Researcher: The target is a winged helix-turn-helix transcriptional regulator from Candidatus Lokiarchaeota archaeon: MKPQDVEKNIQALNKVANRIINDIESEEEEDSTEDSDEETVDEIKRLIVNLLNGTEMSTPELRRYFKLSNTQIWKIMYDLENSHQIKRTDKKEGRAVVWTAN

The starting nanobody, numbered sequentially along its chain, is: QVQLVESGGGLVRTGGSLRLSCAASGSTSDIFFWKWYRQAPGLQREWIATILPDGSTKYASSVEGRFTGSRENEETVYLYLNNLEPEDTAVYYCEVLERSSLRNYWGQGTQVTVSS

Predicted structure:
């Protein structure tokens, strides 16, 4: 595993979280910055969907693997669930949701 | 690009064991995950194992406890098949995801046949 790839993903998702907060308070941010952050989030989403194809993983496992905050990982999983790319399984890890791809 | 070759398949009796190999060439340091699948005649391809970048492995419930996946290095993974049953008869495939391109690559498969 390449640690710099994981760190880059974390860095990008932190930018997206801050961007969302700033957008609520201001709509003057540059489009190019939003496009860059959206591309990085889209890459992580595609990686998760590919990883979960067949594979079952819990939200905490995905969070640890991608080194994301709880807010960051749940935003991604919610988006993927709402677009029907992933689903919840019948399994639980304690209270944790276990996911797989549709 | 990545090229994959599976090997190690063969004919074994019920209760027997095999070790399958998946050897990669090309952009092997860019591989994100390795997966094993199998496909019996007339059935859909079945996921059986995923080897994650940290080396840990996830298994389908149908094979957990009997099959073990491991990564030898950036170019080779193994799948150890133990306590084989006739229902395990299939062509076994490996798949990788190349991180930078988000492309999946597949090998040609290796046949495993389990006789009574």
């Amino acid at each position: 595993m390449k640690p710099q790839d994981v760190e880059k993903n974390i860095q990008a998702l932190n930018k997206v979280a801050n961007r969302i907060i700033n957008d609520i308070e201001s709509e003057e941010e540059e489009d190019s910055t939003e496009d860059s952050d959206e591309e990085t989030v889209d890459e992580i989403k595609r990686l998760i969907v590919n990883l979960l194809n067949g594979t079952e993983m819990s939200t905490p496992e995905l969070r640890r693997y991608f080194k994301l905050s709880n807010t960051q990982i749940w935003k991604i999983m919610y988006d993927l669930e709402n677009s029907h790319q992933i689903k919840r399984t019948d399994k639980k890890e304690g209270r944790a949701v276990v996911w797989t791809a549709n | 690009q990545v090229q994959l070759v599976e090997s190690g398949g063969g004919l074994v009796r019920t209760g027997g064991s095999l070790r399958l190999s998946c050897a990669a060439s090309g952009s092997t340091s860019d591989i994100f995950f390795w997966k094993w699948y199998r496909q019996a005649p007339g059935l859909q391809r079945e996921w059986i194992a995923t080897i994650l970048p940290d080396g840990s492995t996830k298994y389908a419930s149908s094979v957990e406890g009997r099959f073990t996946g491991s990564r030898e290095n950036e170019e080779t993974v193994y799948l150890y098949l133990n306590n084989l049953e006739p229902e395990d008869t299939a062509v076994y495939y490996c798949e990788v995801l190349e991180r930078s391109s988000l492309r999946n690559y597949w090998g040609q498969g290796t046949q495993v046949t389990v006789s009574s």

Modeller: All structures and binding outcomes here are computed predictions, not measurements.

Researcher: Binder T50 in CDR2 hydrogen-bonds to target T55, and N104 in CDR3 grazes target N50. Is T50F+N104D better, worse or the same as the starting design?

Modeller: Far worse in the prediction, with no reliable pose. Phenylalanine cannot keep the hydroxyl's hydrogen bond and aspartate adds a charge, so either could be responsible.

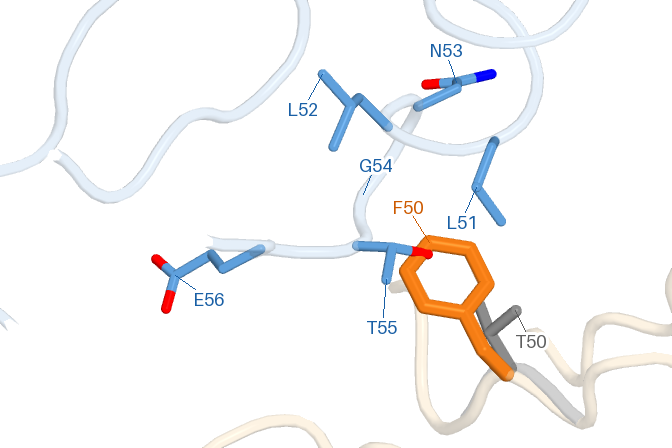
T50F overlaid on the earlier pose near target G54 and T55, with the old side chain gray, the new one orange and target residues blue. Throughout, dashed lines are the polar contacts of just the one model drawn; only those that persist from model to model count as bonds in the text.

Researcher: Binder D30 has no steady contact, K35 hydrogen-bonds to the backbone of target N50, L51 and N53, and L102 rests against target R46. Does D30Q+K35T+L102W improve affinity?

Modeller: No, predicted affinity drops sharply, and the pose is uncertain. Threonine is probably too short to replace lysine's backbone bonds, though the other substitutions may contribute.

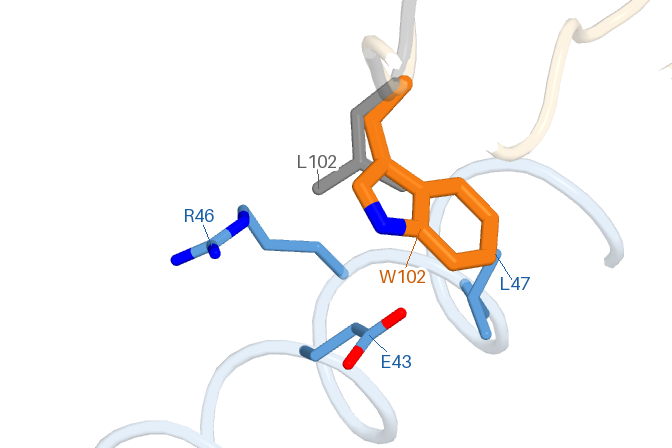
L102W overlaid on the earlier pose near target E43, R46 and L47.

Researcher: Binder T28 makes no lasting contact, while P53 lies against target Y65. Should T28V+P53R be avoided?

Modeller: Not necessarily; it is predicted to be neutral, and is not kept. V28 also lacks a contact, and R53 only brushes target Y65. Binder F32 gains a backbone hydrogen bond to that tyrosine, and K58 a salt bridge to target E93, without net benefit.

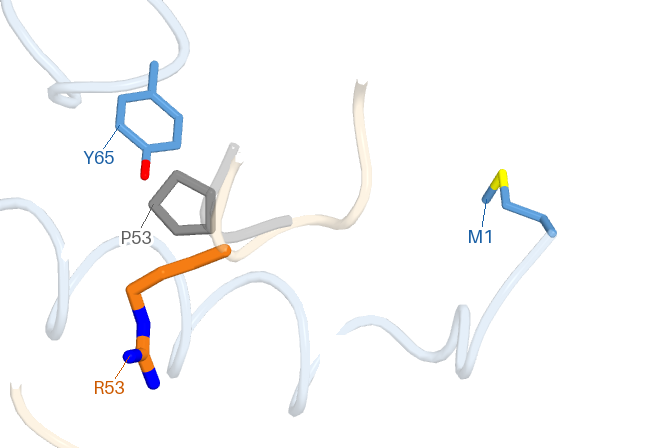
P53R with target M1 and Y65.

Researcher: Binder F32 contacts target L47 and Y65, K58 touches target T55 and salt-bridges to E61, and R99 skims target N9, E43 and L47. How does F32Y+K58H+R99N compare with the start?

Modeller: Worse, by prediction. Y32 meets target M1 and L47 but leaves Y65, H58 lies against target T55 and M57, and N99 grazes target N9 and L47. Losing the tyrosine contact may matter, but this variant cannot separate the causes.

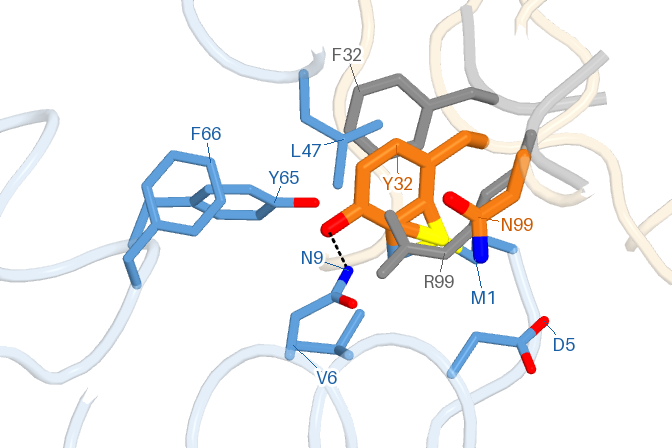
F32Y+R99N with target M1, N9, L47 and Y65.

Researcher: Does K58H alone, replacing that lysine beside target T55 and E61, improve affinity?

Modeller: No, predicted affinity is steady, so the starting design stays. H58 contacts target T55 and M57, perhaps offsetting the lost salt bridge, and binder R99 settles against target L47. The previous loss therefore probably involves F32Y, R99N or both.

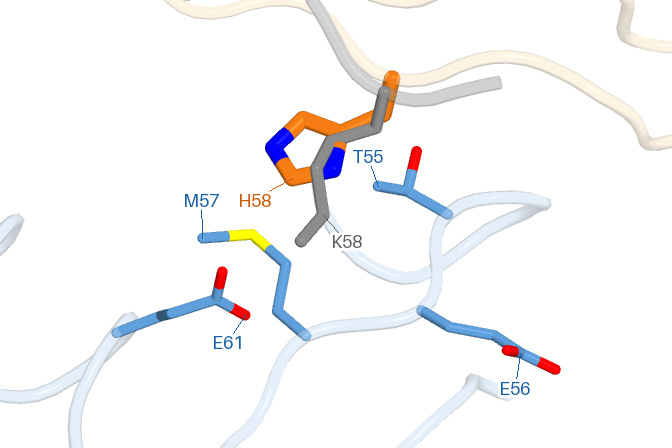
K58H with target T55, M57 and E61.

Researcher: Binder D30 lacks a stable contact, and L97 in CDR3 leans on target N50. Should D30R+L97F be avoided?

Modeller: Not necessarily; modelled binding is about the same, and neither is retained. R30 finds no partner, while F97 moves to target L47. Binder K35 gains packing with target L51 as L102 loses target R46, so the changes may cancel.

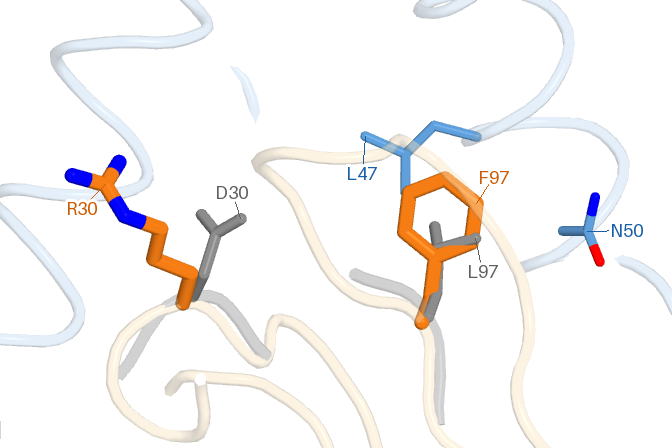
D30R+L97F with target L47 and N50, the old binder overlaid on the new pose.

Researcher: Binder F33 in CDR1 sits against target N50 and L51, and K58 meets target T55 and E61. Is F33M+K58Q better, worse or the same?

Modeller: Far worse in the model, with no dependable pose. Flexible methionine may be a poor substitute for the ring, although lysine's charge disappears too.

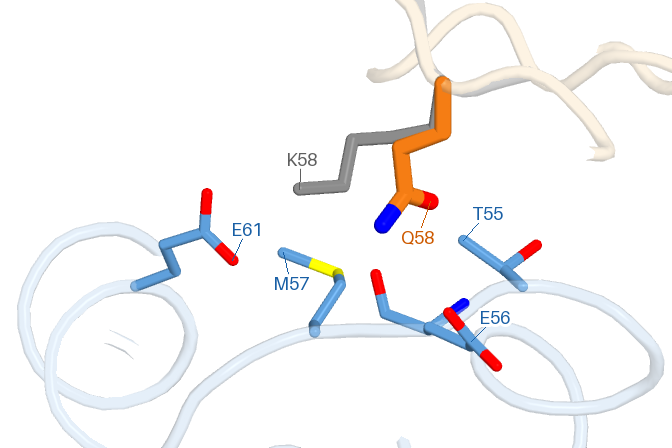
K58Q overlaid on the earlier pose near target T55, M57 and E61.

Researcher: Does F33Q, changing only that ring on target N50 and L51, improve affinity?

Modeller: No, predicted affinity falls steeply, and the binder cannot be placed with confidence. This isolates position 33, where a polar amide probably covers the target's leucine poorly.

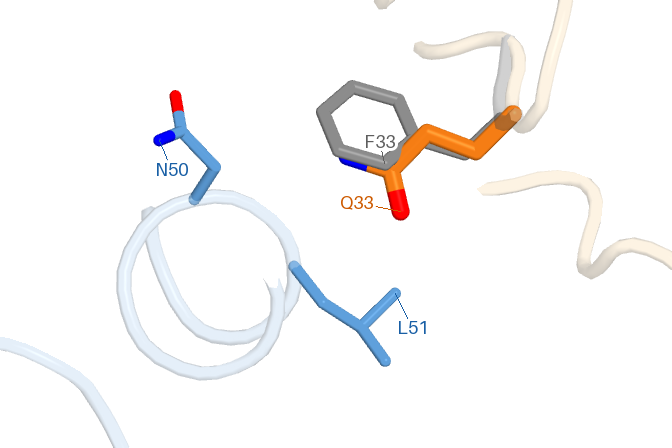
F33Q overlaid on the earlier pose near target N50 and L51.

Researcher: D30A+F33G changes the same ring and the binder aspartate that has no steady partner. Should it be avoided?

Modeller: Yes, predicted binding drops, and the pose is again unreliable. Glycine leaves no side chain to cover target N50 and L51, which fits a need for phenylalanine, though D30A is not separated out.

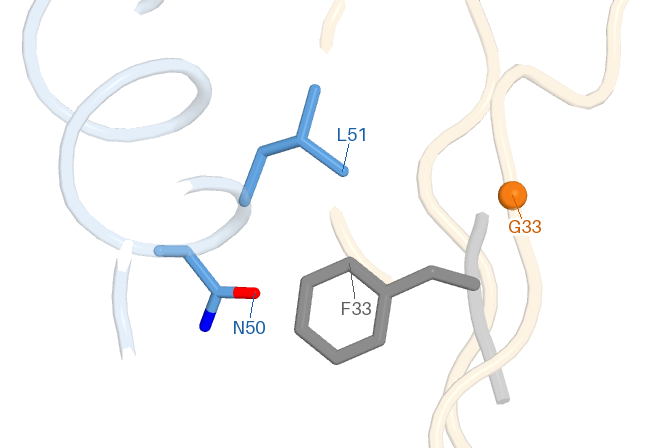
F33G with target N50 and L51.

Researcher: Binder K58 contacts target T55 and E61, and L102 in CDR3 touches target R46. How does K58H+L102E compare with the start?

Modeller: Better in the prediction, making it the best design so far. H58 lies on target T55 and M57, while E102 packs and forms a salt bridge with target R46, despite the like charge of target E43 nearby. Binder F32 gains a backbone hydrogen bond to target Y65, R99 gains packing on target L47, and K35 replaces L52 against target L51. Since K58H alone is neutral, the new charge pair is the likely benefit, at least alongside H58.

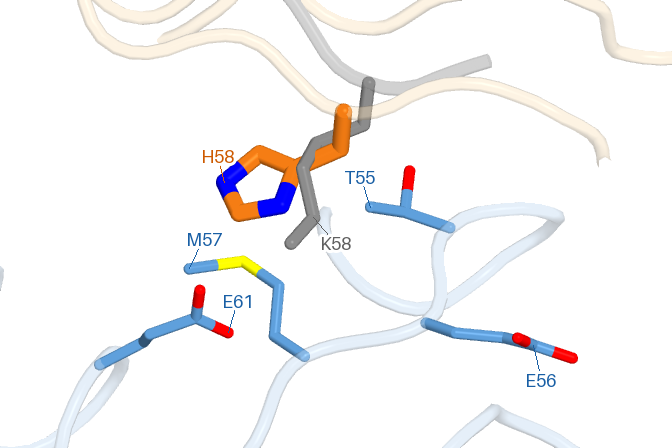
K58H with target T55, E56, M57 and E61.

Researcher: On this new background, binder P53 in CDR2 still rests on target Y65. Does P53R improve affinity?

Modeller: Yes, predicted affinity improves, and it is carried forward. R53 packs against target Y65 and forms a backbone hydrogen bond with it, while binder Y37 bonds to the backbone of target N53. Removing proline may free the loop to make the tyrosine bond. P53R is neutral with T28V on the starting design, so context seems to matter.

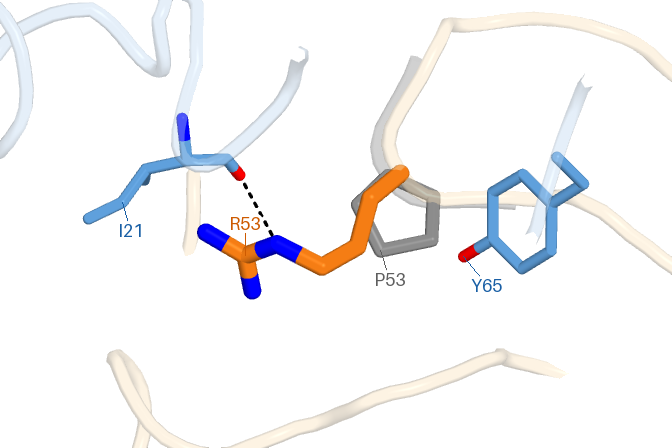
P53R with target I21 and Y65, the old binder overlaid on the new pose.

Researcher: Binder D54 now also lies against target Y65. Should D54P be avoided?

Modeller: Yes, computed binding drops. P54 holds no steady contact, and its rigid ring may bend CDR2 away from the tyrosine.

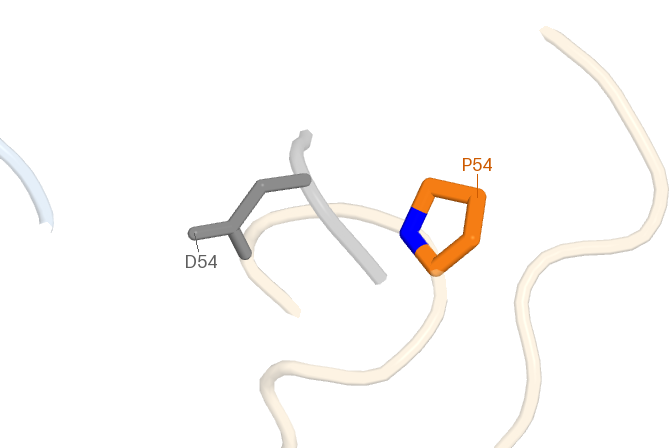
D54P, the old binder overlaid on the new pose, with no target residue close enough to draw.

Researcher: Binder L52 nestles among target L51, M57 and Y65, and N104 hydrogen-bonds to target N50. Is L52M+N104S better, worse or the same as the best design so far?

Modeller: Worse, as modelled. M52 keeps target L51 and Y65 but loses M57, and S104 makes no steady contact. Binder R53 loses its backbone bond and T50 its packing, although W47 gains a hydrogen bond to target T55 and E102 is no longer near target E43. Poorer hydrophobic fit or serine's shorter reach could explain the drop.

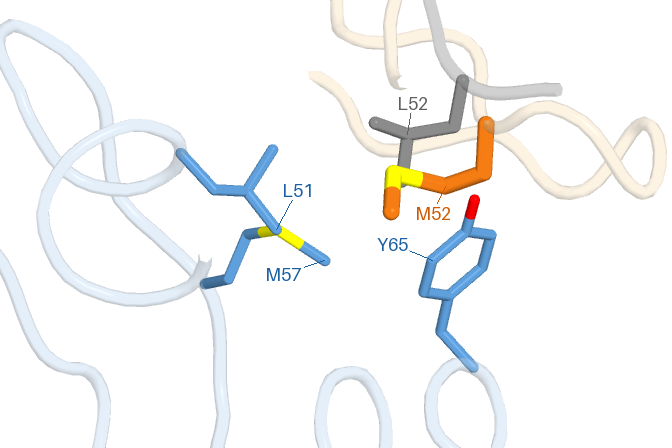
L52M with target L51, M57 and Y65.

Researcher: Binder F33 covers target N50 and L51, and E102 pairs with target R46 near E43. Does F33Y+E102H improve affinity?

Modeller: No, predicted affinity drops greatly. Y33 keeps both contacts, whereas H102 has none that last. The lost salt bridge is a plausible cause, but the added hydroxyl may carry its own cost.

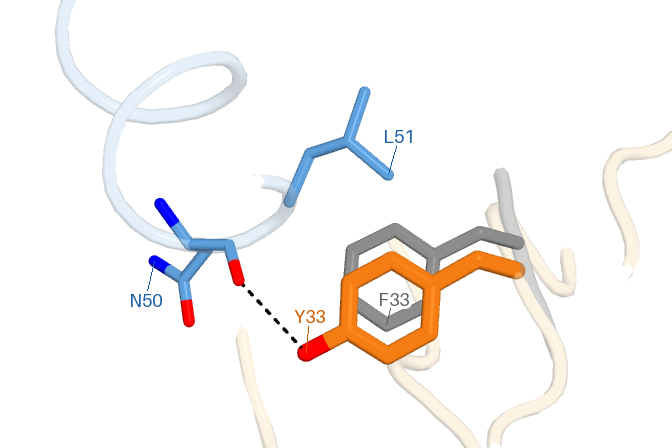
F33Y with target N50 and L51.

Researcher: Binder E98 in CDR3 has no consistent target contact. Should E98L be avoided?

Modeller: Not necessarily; the prediction is neutral, and E98 stays. Leucine does not engage the target either, which probably explains the tolerance.

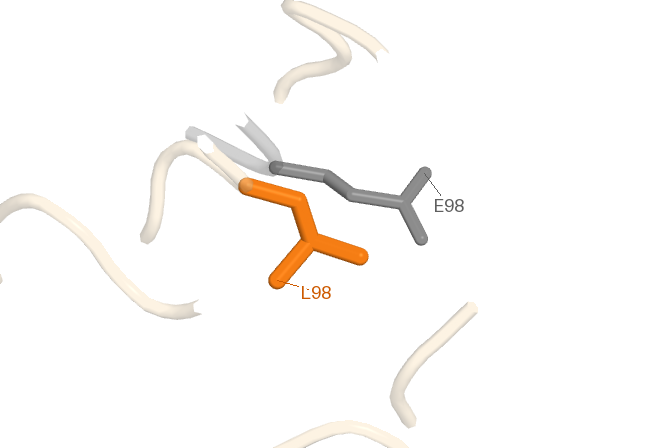
E98L, with no target residue near enough to show.

Researcher: Binder L52 touches target L51, M57 and Y65, and L97 touches target N50. How does L52S+L97N compare with the best design so far?

Modeller: Far worse by prediction, with no trustworthy pose. Making both leucines polar probably removes useful hydrophobic packing, though their shares are unknown.

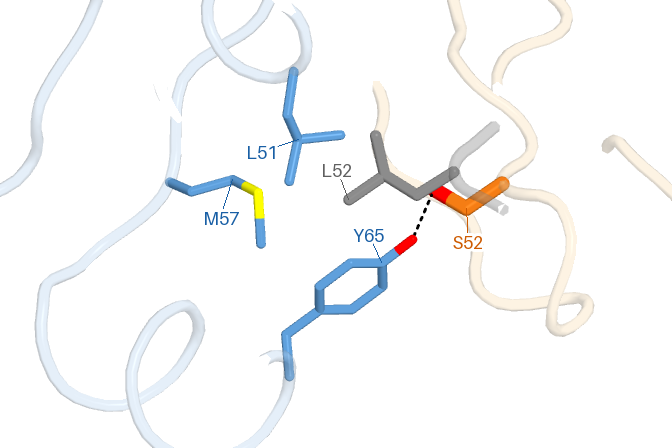
L52S with target L51, M57 and Y65.

Researcher: Binder H58 lies on target T55 and M57, and N104 hydrogen-bonds to target N50. Does H58K+N104D improve affinity?

Modeller: No, modelled affinity falls sharply and the pose shifts. K58 touches target T55 and salt-bridges to E61 and E93, but D104 loses contact. Binder K35's packing and Y37's hydrogen bond also go. Lysine and histidine at 58 perform alike in the starting design, so N104D is the likelier cause, though it is not isolated.

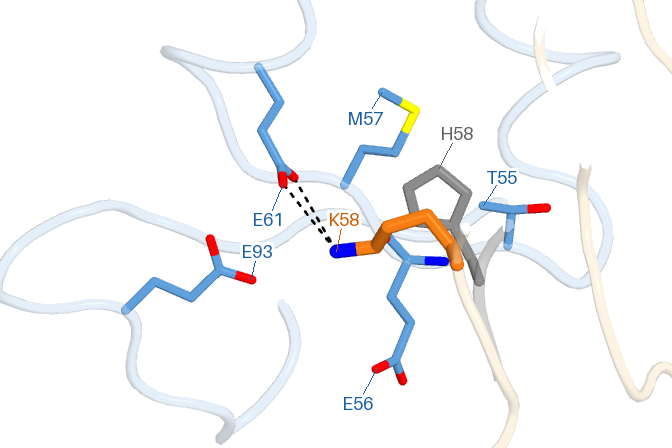
H58K with target T55, M57, E61 and E93.

Researcher: Binder F32 contacts target L47, Y65 and F66. Both it and R53 pack and make backbone hydrogen bonds with that tyrosine, while binder S56 has no steady partner. Should F32L+R53M+S56V be avoided?

Modeller: No, it boosts predicted binding, and all three are kept. L32 preserves the phenylalanine's contacts, M53 keeps the backbone bond without the packing, and V56 just reaches target E61. The pose shifts and binder Y37 loses its hydrogen bond. These contacts do not explain the gain or single out a substitution.

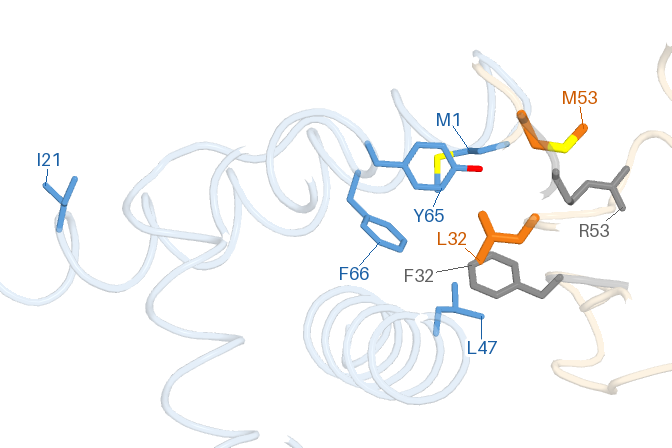
F32L+R53M with target L47, Y65 and F66.

Researcher: Binder M53 has that backbone bond to target Y65, and E102 salt-bridges to target R46 near E43. Is M53R+E102L better, worse or the same?

Modeller: Worse in the prediction. R53 keeps the bond and L102 lies against target E43, R46 and L47, but the pose shifts and binder R99 leaves target L47. Packing seems not to replace the salt bridge, although M53R may contribute.

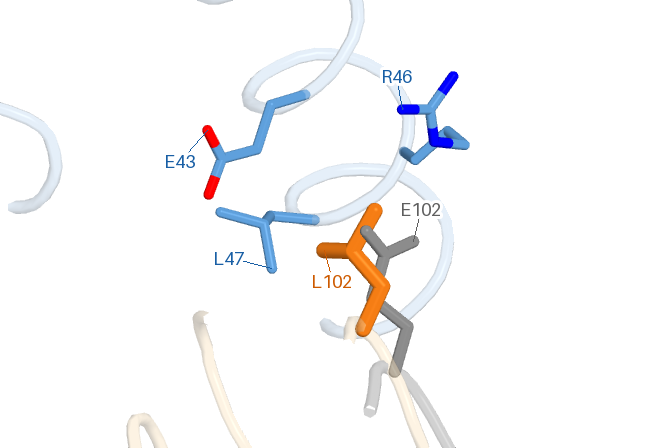
E102L with target E43, R46 and L47.

Researcher: Which design is best overall?

Modeller: The one carrying F32L+P53M+S56V+K58H+L102E, predicted to bind far better than the start, with a confidently modelled interface: QVQLVESGGGLVRTGGSLRLSCAASGSTSDILFWKWYRQAPGLQREWIATILMDGVTHYASSVEGRFTGSRENEETVYLYLNNLEPEDTAVYYCEVLERSSERNYWGQGTQVTVSS

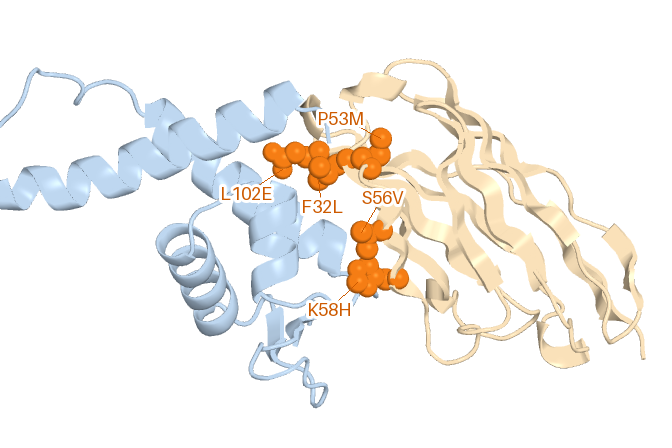
The final complex, with the target pale blue, the binder pale orange and side chains that differ from the start as orange spheres.

Researcher: What does this target want from a binder?

Modeller: The predictions favor hydrophobic cover for target L47, L51, M57, Y65 and F66, supplied by binder L32, F33 and L52. Target Y65 also takes backbone hydrogen bonds from binder positions 32 and 53, where arginine or methionine can serve at 53, and packing from binder D54.

Around target N50, they favor binder L97 for packing, N104 for a hydrogen bond and the long K35 to reach the target backbone. Binder W47, T50 and H58 hold the target loop from G54 to M57, with H58 also hydrogen-bonding to target E61 and the E56 backbone. Complementary charges complete the interface: binder E102 pairs with target R46, and binder R99 with target E43 while hydrogen-bonding to target N9.

The predictions argue most directly against F33Q and D54P. With less certainty, because the substitutions come in groups, they disfavor other replacements of F33, shortening K35, a bulky residue at 50, polar residues at 52 and 97, and giving up E102 or N104.